Q: The target is a plasmid stabilization protein from Candidatus Gottesmanbacteria.

Target sequence: MRIFLSSSYIRAYKRKIRKNSQRAVTIKEKIKVFQTNPTNPILSLHKLKDEKQDVWSFSLERNLRILFVHIPEGVLFIHIGTHDEVY

Starting antibody Fv: VH: EVQLVESGGGLVQPGGSLRLSCAASGFTINDYRIHWVRQAPGKGLEWLGEIVAELDITDYADSVKGRFTISADTSKNTAYLQMNSLRAEDTAVYYCARTKIDQIFGWFDYWGQGTLVTVSS VL: DIQMTQSPSSLSASVGDRVTITCRASQDINKWLAWYQQKPGKAPKLLIYSASSLQSGVPSRFSGSGSGTDFTLTISSLQPEDFATYYCQQYKTLPDTFGQGTKVEIK

Modelled complex:
């Protein structure tokens, strides 16, 4: 599946990895797991409740997640942040 | 000035391997998808695959999946095409090209000059 | 995969002529189509994106139109430097695919 990135996601991503090269490595590794098997338990994939659109979330670190939506061409990453920032 | 420069092409025997480089200048590859496209002599253009260098997200055309690998080194502002198990039909000029990372649907606004790969006994 | 079929495969025209090249997609690609110019021994150059948007620095004699499955590149007054091969590309669905090309020769 092809992964698309929103401008909002890219801005948030750049803030999260600023001066944190280990986090960038962790994010890359988790995105590879997501591409291979999005239902891998380590990702804790789940659909967000009470949304007009079906928004999904998967775990990058203990307190860092990506939000995405499905589109006909693949998936669109719309946000990245901590639990409090994304819920 | 935006520039993409491919290198590493040459003559290789069938079954061999070759690694191409796509060196970028005037922009950071972190903000783009880098694509590989080839053109066999006297033929049209064939998309081979892409990488989002910042995130190491790759996709491949079925014709090369499992034989070719796209990678990037963001510290060198360079993308790579590792070609294995080469066949005569892989003989082509290989181009790299770019698309803005935040375009859902993307066209190629800049291309490199190409590097020739010849697969011949 | 989405097939892109260009017409004609080649044409000859005089300086000042209006030239029209067509591209047909095997399924609906909305407006997600680009046109490229390639001169001998050179890389392709972007002319038109999103079916009708002119790339910066491209002369206004180039224009694109169409949506869905049928698309047209028009050169309103052919110039000697327009001798090249032209390609359409769909970018709606992976794999990205190109038309087989249209060679424009100057008489």
């Amino acid at each position: 599946m092809r992964i698309f990135l929103s401008s909002s996601y890219i801005r948030a991503y750049k803030r999260k990895i600023r001066k944190n090269s280990q986090r960038a490595v962790t994010i890359k590794e988790k995105i590879k797991v997501f591409q291979t098997n999005p239902t891998n338990p380590i990702l804790s994939l789940h659909k967000l409740k009470d949304e007009k659109q079906d928004v999904w979330s998967f775990s990058l670190e203990r307190n860092l997640r990506i939000l995405f939506v499905h589109i006909p061409e693949g998936v669109l990453f719309i946000h990245i942040g901590t639990h409090d920032e994304v819920y | 000035e935006v520039q993409l420069v491919e290198s590493g092409g040459g003559l290789v025997q069938p079954g061999g391997s070759l690694r191409l480089s796509c060196a970028a200048s005037g922009f950071t590859i972190n903000d783009y998808r880098i694509h590989w496209v080839r053109q066999a002599p006297g033929k049209g253009l064939e998309w081979l695959g892409e990488i989002v260098a910042e995130l190491d997200i790759t996709d491949y055309a079925d014709s090369v999946k499992g034989r070719f690998t796209i990678s990037a080194d963001t510290s060198k502002n360079t993308a790579y095409l590792q070609m294995n198990s080469l066949r005569a039909e892989d003989t082509a000029v290989y181009y790299c090209a770019r698309t803005k990372i935040d375009q859902i649907f993307g066209w190629f606004d800049y291309w490199g000059q190409g590097t020739l790969v010849t697969v011949s006994s | 995969d989405i097939q892109m079929t260009q017409s004609p495969s080649s044409l000859s025209a005089s300086v000042g002529d209006r030239v029209t090249i067509t591209c047909r997609a095997s399924q609906d690609i909305n407006k997600w189509l680009a046109w490229y110019q390639q001169k001998p021994g050179k890389a392709p150059k972007l002319l038109i994106y999103s079916a009708s948007s002119l790339q910066s620095g491209v002369p206004s004699r180039f224009s694109g139109s169409g949506s869905g499955t049928d698309f047209t590149l028009t050169i309103s007054s052919l110039q000697p430097e327009d001798f090249a091969t032209y390609y359409c590309q769909q970018y709606k669905t992976l794999p990205d695919t190109f038309g087989q090309g249209t060679k424009v020769e100057i008489k």

A: All structures and binding outcomes here are computed predictions, not measurements.

Q: Is the target predicted to be bound less tightly after H:E54->L?

A: No, more tightly, so this becomes the parent, the design to beat. (H: and L: mark the antibody's heavy and light chains, each numbered sequentially; target residues have no prefix.) In CDR-H2, the glutamate hydrogen-bonds to Y13 and packs against it. Leucine keeps only the packing, while H:L55 gains Y9. This aromatic helix surface probably prefers a nonpolar partner.

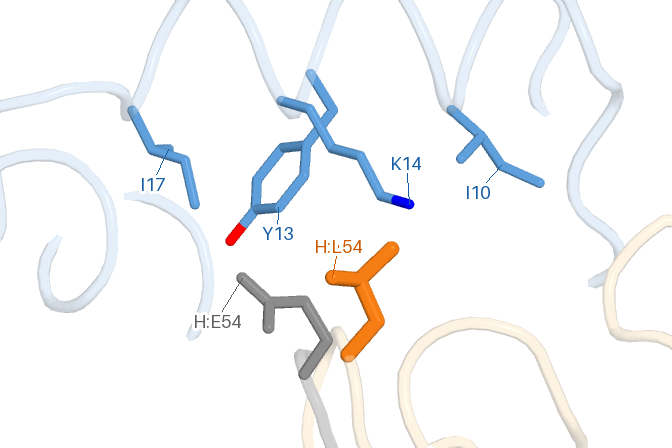
H:E54->L beside Y13 and K14, with the old side chain gray, the new one orange and target residues blue. In every panel, a dashed line is a polar contact in that particular model; the description keeps to bonds found in a majority of the models.

Q: Would H:R33->Q/H:I57->P make a stronger or a weaker candidate for binding?

A: Far weaker, the prediction suggests, with no reliable placement on the target. In the parent, H:R33 in CDR-H1 hydrogen-bonds to the I3 backbone, and H:I57 in CDR-H2 rests on I3 and I31. Glutamine may fall short, or proline may distort the loop.

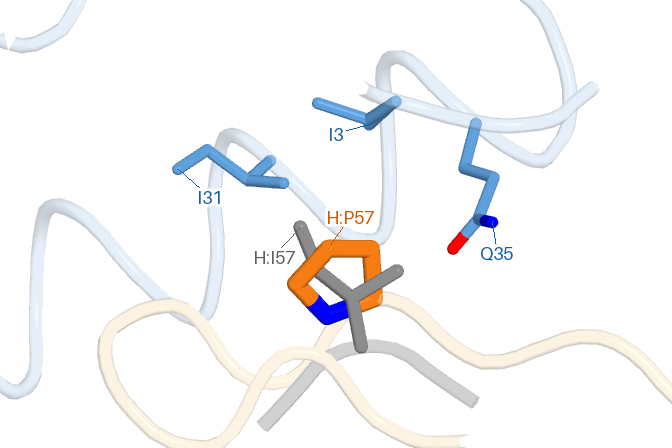
H:I57->P with I3, I31 and Q35.

Q: What is the predicted verdict on H:D31->P/H:I104->T: tighter, looser or the same binding?

A: Much looser, and the binding arrangement becomes uncertain. Proline cannot form the salt bridge from H:D31 in CDR-H1 to K14. Threonine offers less nonpolar surface than H:I104, which covers F4 and L76 from CDR-H3. Either loss could be responsible.

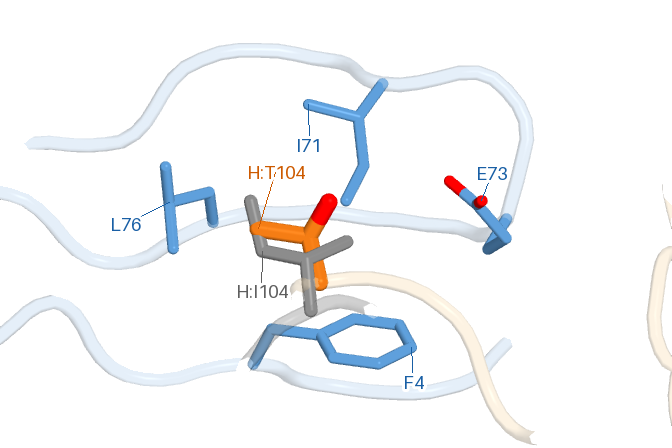
H:I104->T with F4, I71, E73 and L76.

Q: Should we expect a looser hold after H:L54->M/H:D102->Y?

A: Yes, looser. Methionine reaches I10 as well as Y13. In CDR-H3, however, tyrosine gives up the aspartate's hydrogen bond to S7 and only grazes L5 and I10. That looks a poor trade, though the two effects cannot be separated.

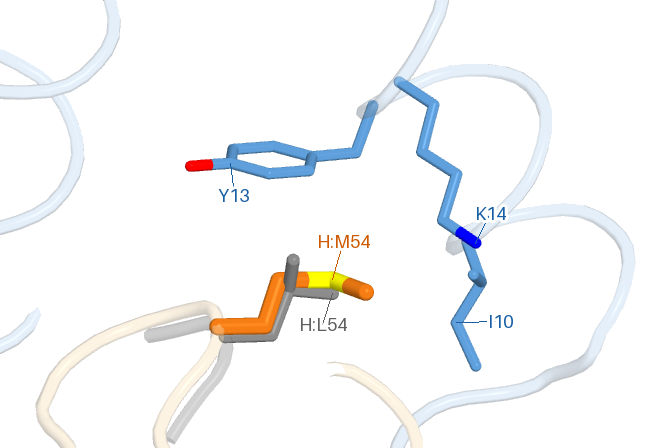
H:L54->M with I10, Y13 and K14.

Q: Does L:L94->E come out as a stronger or a weaker binder?

A: Weaker, as modelled. This CDR-L3 leucine lies against R2, which glutamate hardly reaches despite its opposite charge. L:D96 gains a salt bridge to R2 and the H:T58 backbone a hydrogen bond to Q35, but these apparently do not make up for the lost packing.

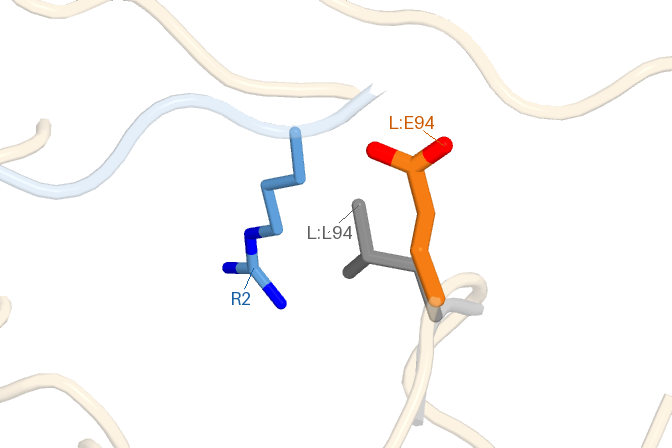
L:L94->E beside R2.

Q: And the forecast for H:D31->E/H:I101->F: tighter, looser or unchanged?

A: Far looser, with no dependable model of the complex. Glutamate keeps the charge that pairs with K14 but lengthens the side chain. Phenylalanine puts a large ring where H:I101, in CDR-H3, fits against L5 and I10. Crowding is plausible, but neither replacement can be singled out.

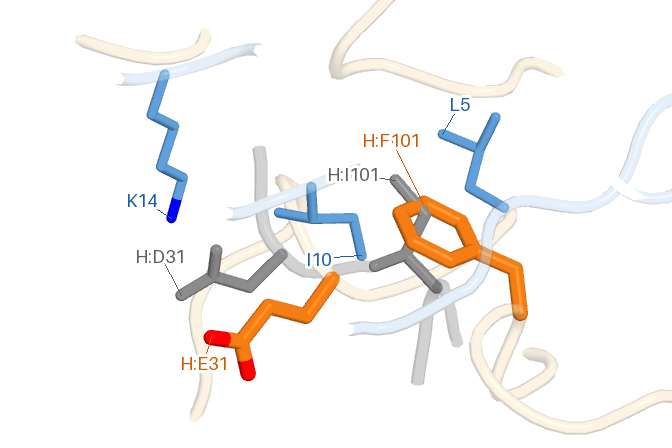
H:I101->F and H:D31->E with L5, I10 and K14.

Q: Does predicted binding loosen with H:I57->V/H:I101->L?

A: No, it tightens, and both replacements enter the parent. Valine keeps I3 but lets go of I31, while leucine still meets L5 and I10. H:L55 exchanges Y9 for F77, H:D59 settles against R2, and H:D102 packs on S7. Together, these modest changes of shape may seat the loops better.

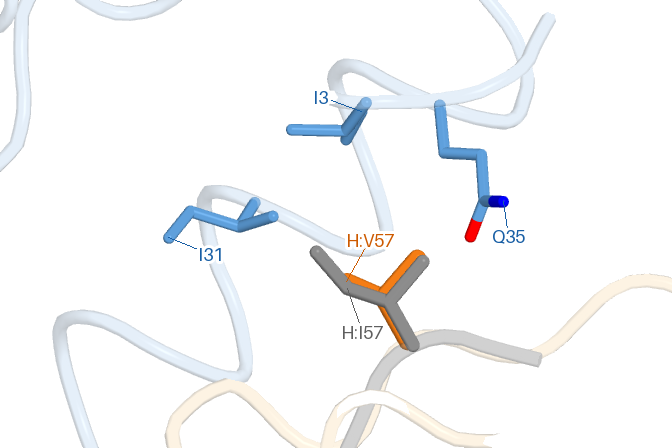
H:I57->V with I3, I31 and Q35.

Q: Would H:R33->K be a stronger or a weaker candidate?

A: Weaker, by prediction. Lysine still places a positive charge near R2 but loses the hydrogen bond to the I3 backbone. The contacts of H:L55 with F77 and H:D59 with R2 also go. Arginine's longer reach and hydrogen bonding probably justify the unfavorable charge.

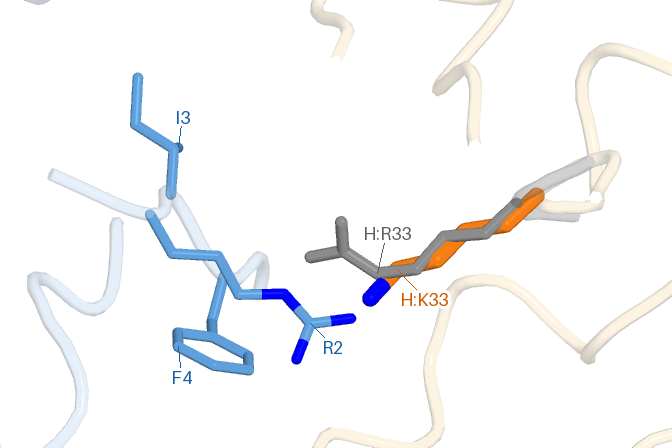
H:R33->K with R2, I3 and F4.

Q: Tighter, looser or the same for H:L54->M/H:L55->T?

A: Looser is the prediction. Methionine again adds I10, but threonine keeps only L5 and I31, losing Y13 and F77. The H:A53 backbone and H:D56 gain polar links to K28, while H:D102 loses its hydrogen bond to S7 and H:D59 its packing on R2. Thinner hydrophobic coverage may explain it, though methionine could share the blame.

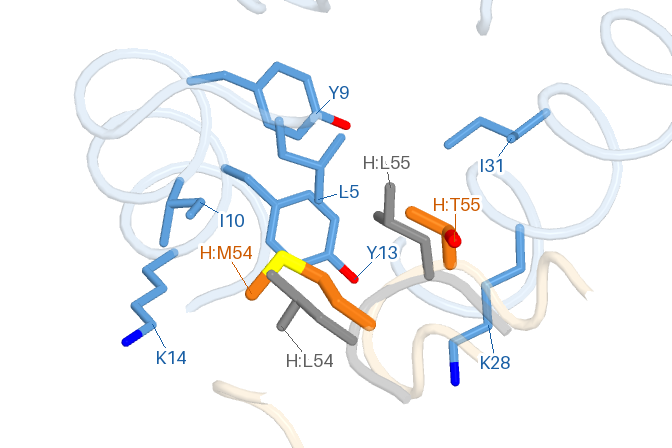
H:L55->T and H:L54->M with L5, I10, Y13, K28 and I31.

Q: Is the target expected to be held less tightly after H:D56->E?

A: Yes, less tightly. This CDR-H2 aspartate only brushes K28, whereas glutamate packs against it and forms a salt bridge. H:D59 slips off R2. The contacts do not clearly explain the decline, but an added salt bridge is no guarantee of improvement.

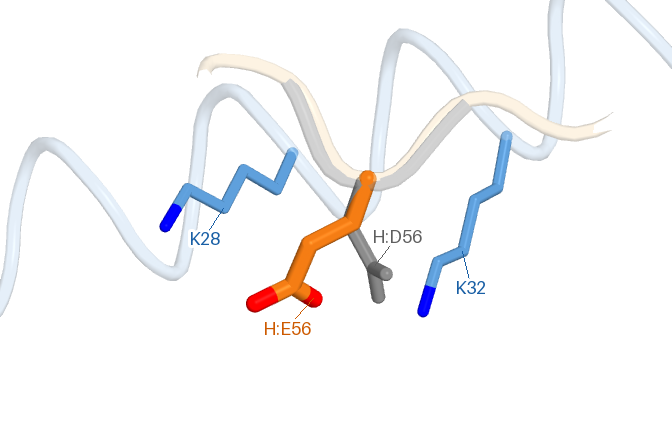
H:D56->E with K28 and K32.

Q: Is H:D31->K likely to bind more strongly or more weakly?

A: Far more weakly, in the prediction, which finds no convincing way to dock it. The salt bridge partner of K14 becomes another positive charge, so lost attraction and added repulsion are the likely causes.

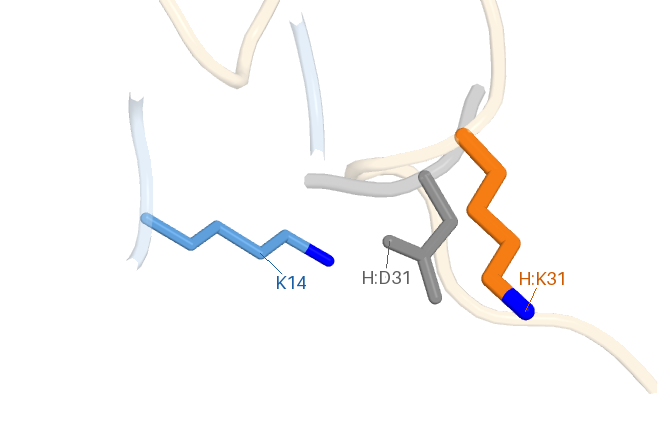
H:D31->K beside K14.

Q: What is the computed verdict on binding for H:L54->E?

A: Much looser, with no trustworthy placement. Restoring the starting glutamate puts a charge where leucine lies against Y13. This supports a nonpolar preference, although the contacts do not show why glutamate is accommodated in the starting design and so poorly here.

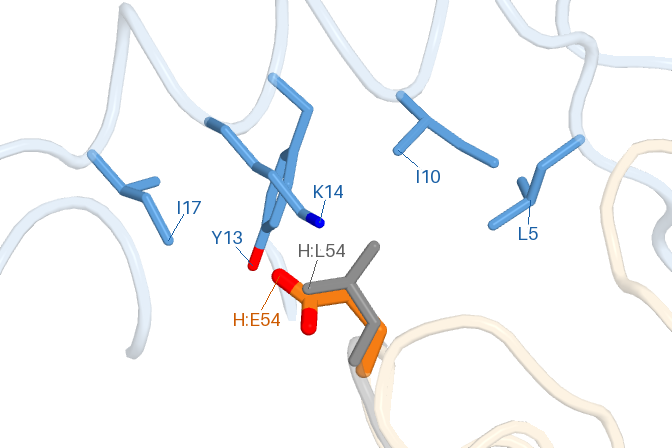
H:L54->E with I10, Y13 and K14.

Q: Will the modelled binding be less tight after H:W107->P?

A: No, far tighter, and this is the new parent. Neither residue at this CDR-H3 position touches the target consistently, and H:D59 even loses its packing on R2, so contacts do not explain the gain. Proline might favor a loop shape suited to binding, or removing the bulky ring might give the loop room.

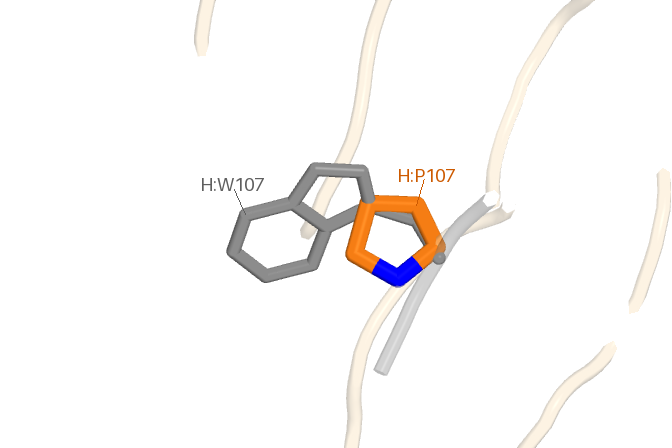
H:W107->P, with no target residue near enough to draw.

Q: Would H:D59->Q make a stronger or a weaker binder?

A: Neither; it is predicted to be about equivalent, and the parent stays. The CDR-H2 aspartate skims M1, R2 and Q35. Glutamine hydrogen-bonds to the M1 backbone and packs on R2, but H:V57 loses I3 and L:K92 loses its salt bridge to E73. Gains and losses seem to cancel.

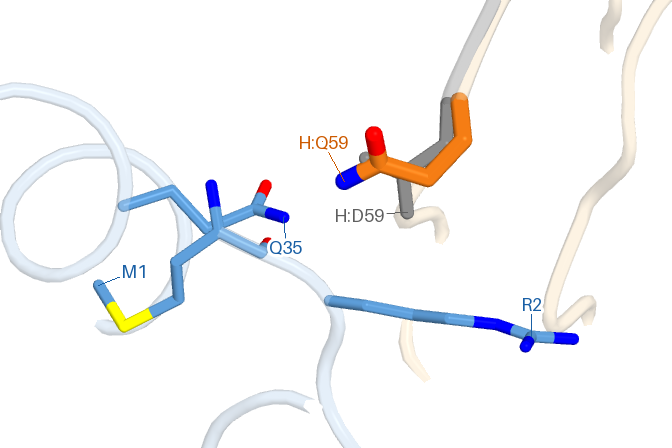
H:D59->Q with M1, R2 and Q35.

Q: Is predicted binding tighter, looser or the same with H:L101->V?

A: Far looser. Leucine spans L5 and I10, while the shorter valine reaches only L5. H:L54 picks up I10, but H:D102 no longer packs on S7. Valine probably leaves this hydrophobic site underfilled.

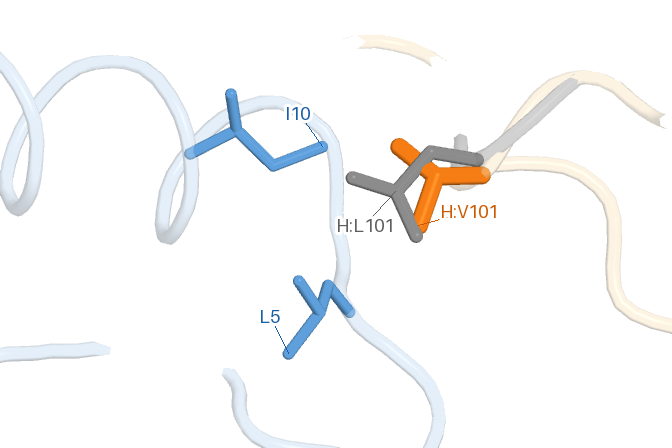
H:L101->V with L5 and I10.

Q: Which design is best overall?

A: The one carrying H:E54->L/H:I57->V/H:I101->L/H:W107->P. Its interface is confidently modelled, and it is predicted to bind far better than the start.

Final sequence: VH: EVQLVESGGGLVQPGGSLRLSCAASGFTINDYRIHWVRQAPGKGLEWLGEIVALLDVTDYADSVKGRFTISADTSKNTAYLQMNSLRAEDTAVYYCARTKLDQIFGPFDYWGQGTLVTVSS VL: DIQMTQSPSSLSASVGDRVTITCRASQDINKWLAWYQQKPGKAPKLLIYSASSLQSGVPSRFSGSGSGTDFTLTISSLQPEDFATYYCQQYKTLPDTFGQGTKVEIK

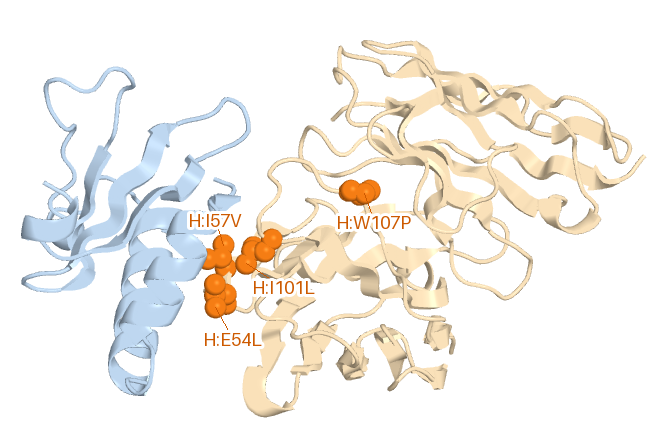
The final complex, with the target pale blue, the binder pale orange and side chains that differ from the start as orange spheres.

Q: What does this target want from a binder?

A: The predictions favor well-fitted aliphatic side chains on its hydrophobic face: H:L54 on Y13; H:L55 on L5, Y13, I31 and F77; H:V57 on I3; and H:L101 across L5 and I10. H:I104 covers F4 and I71, and L:L94 lies against R2.

Around these, they favor H:D31 pairing with K14, H:R33 bonding to the I3 backbone, and the shorter acid at H:56, which pairs with K32 in the final model. H:D102 sits on S7. Salt bridges from H:E50 to R2 and L:K92 to E73, and H:F105 packing on E73, are present but untested. Proline is favored at H:107, away from the target, and H:59 accepts aspartate or glutamine.

The predictions argue against glutamate at H:54, H:56 or L:94, lysine at H:31 or H:33, and a side chain as short as valine at H:101. Extra polar contacts offer no predicted advantage here when packing is lost alongside them.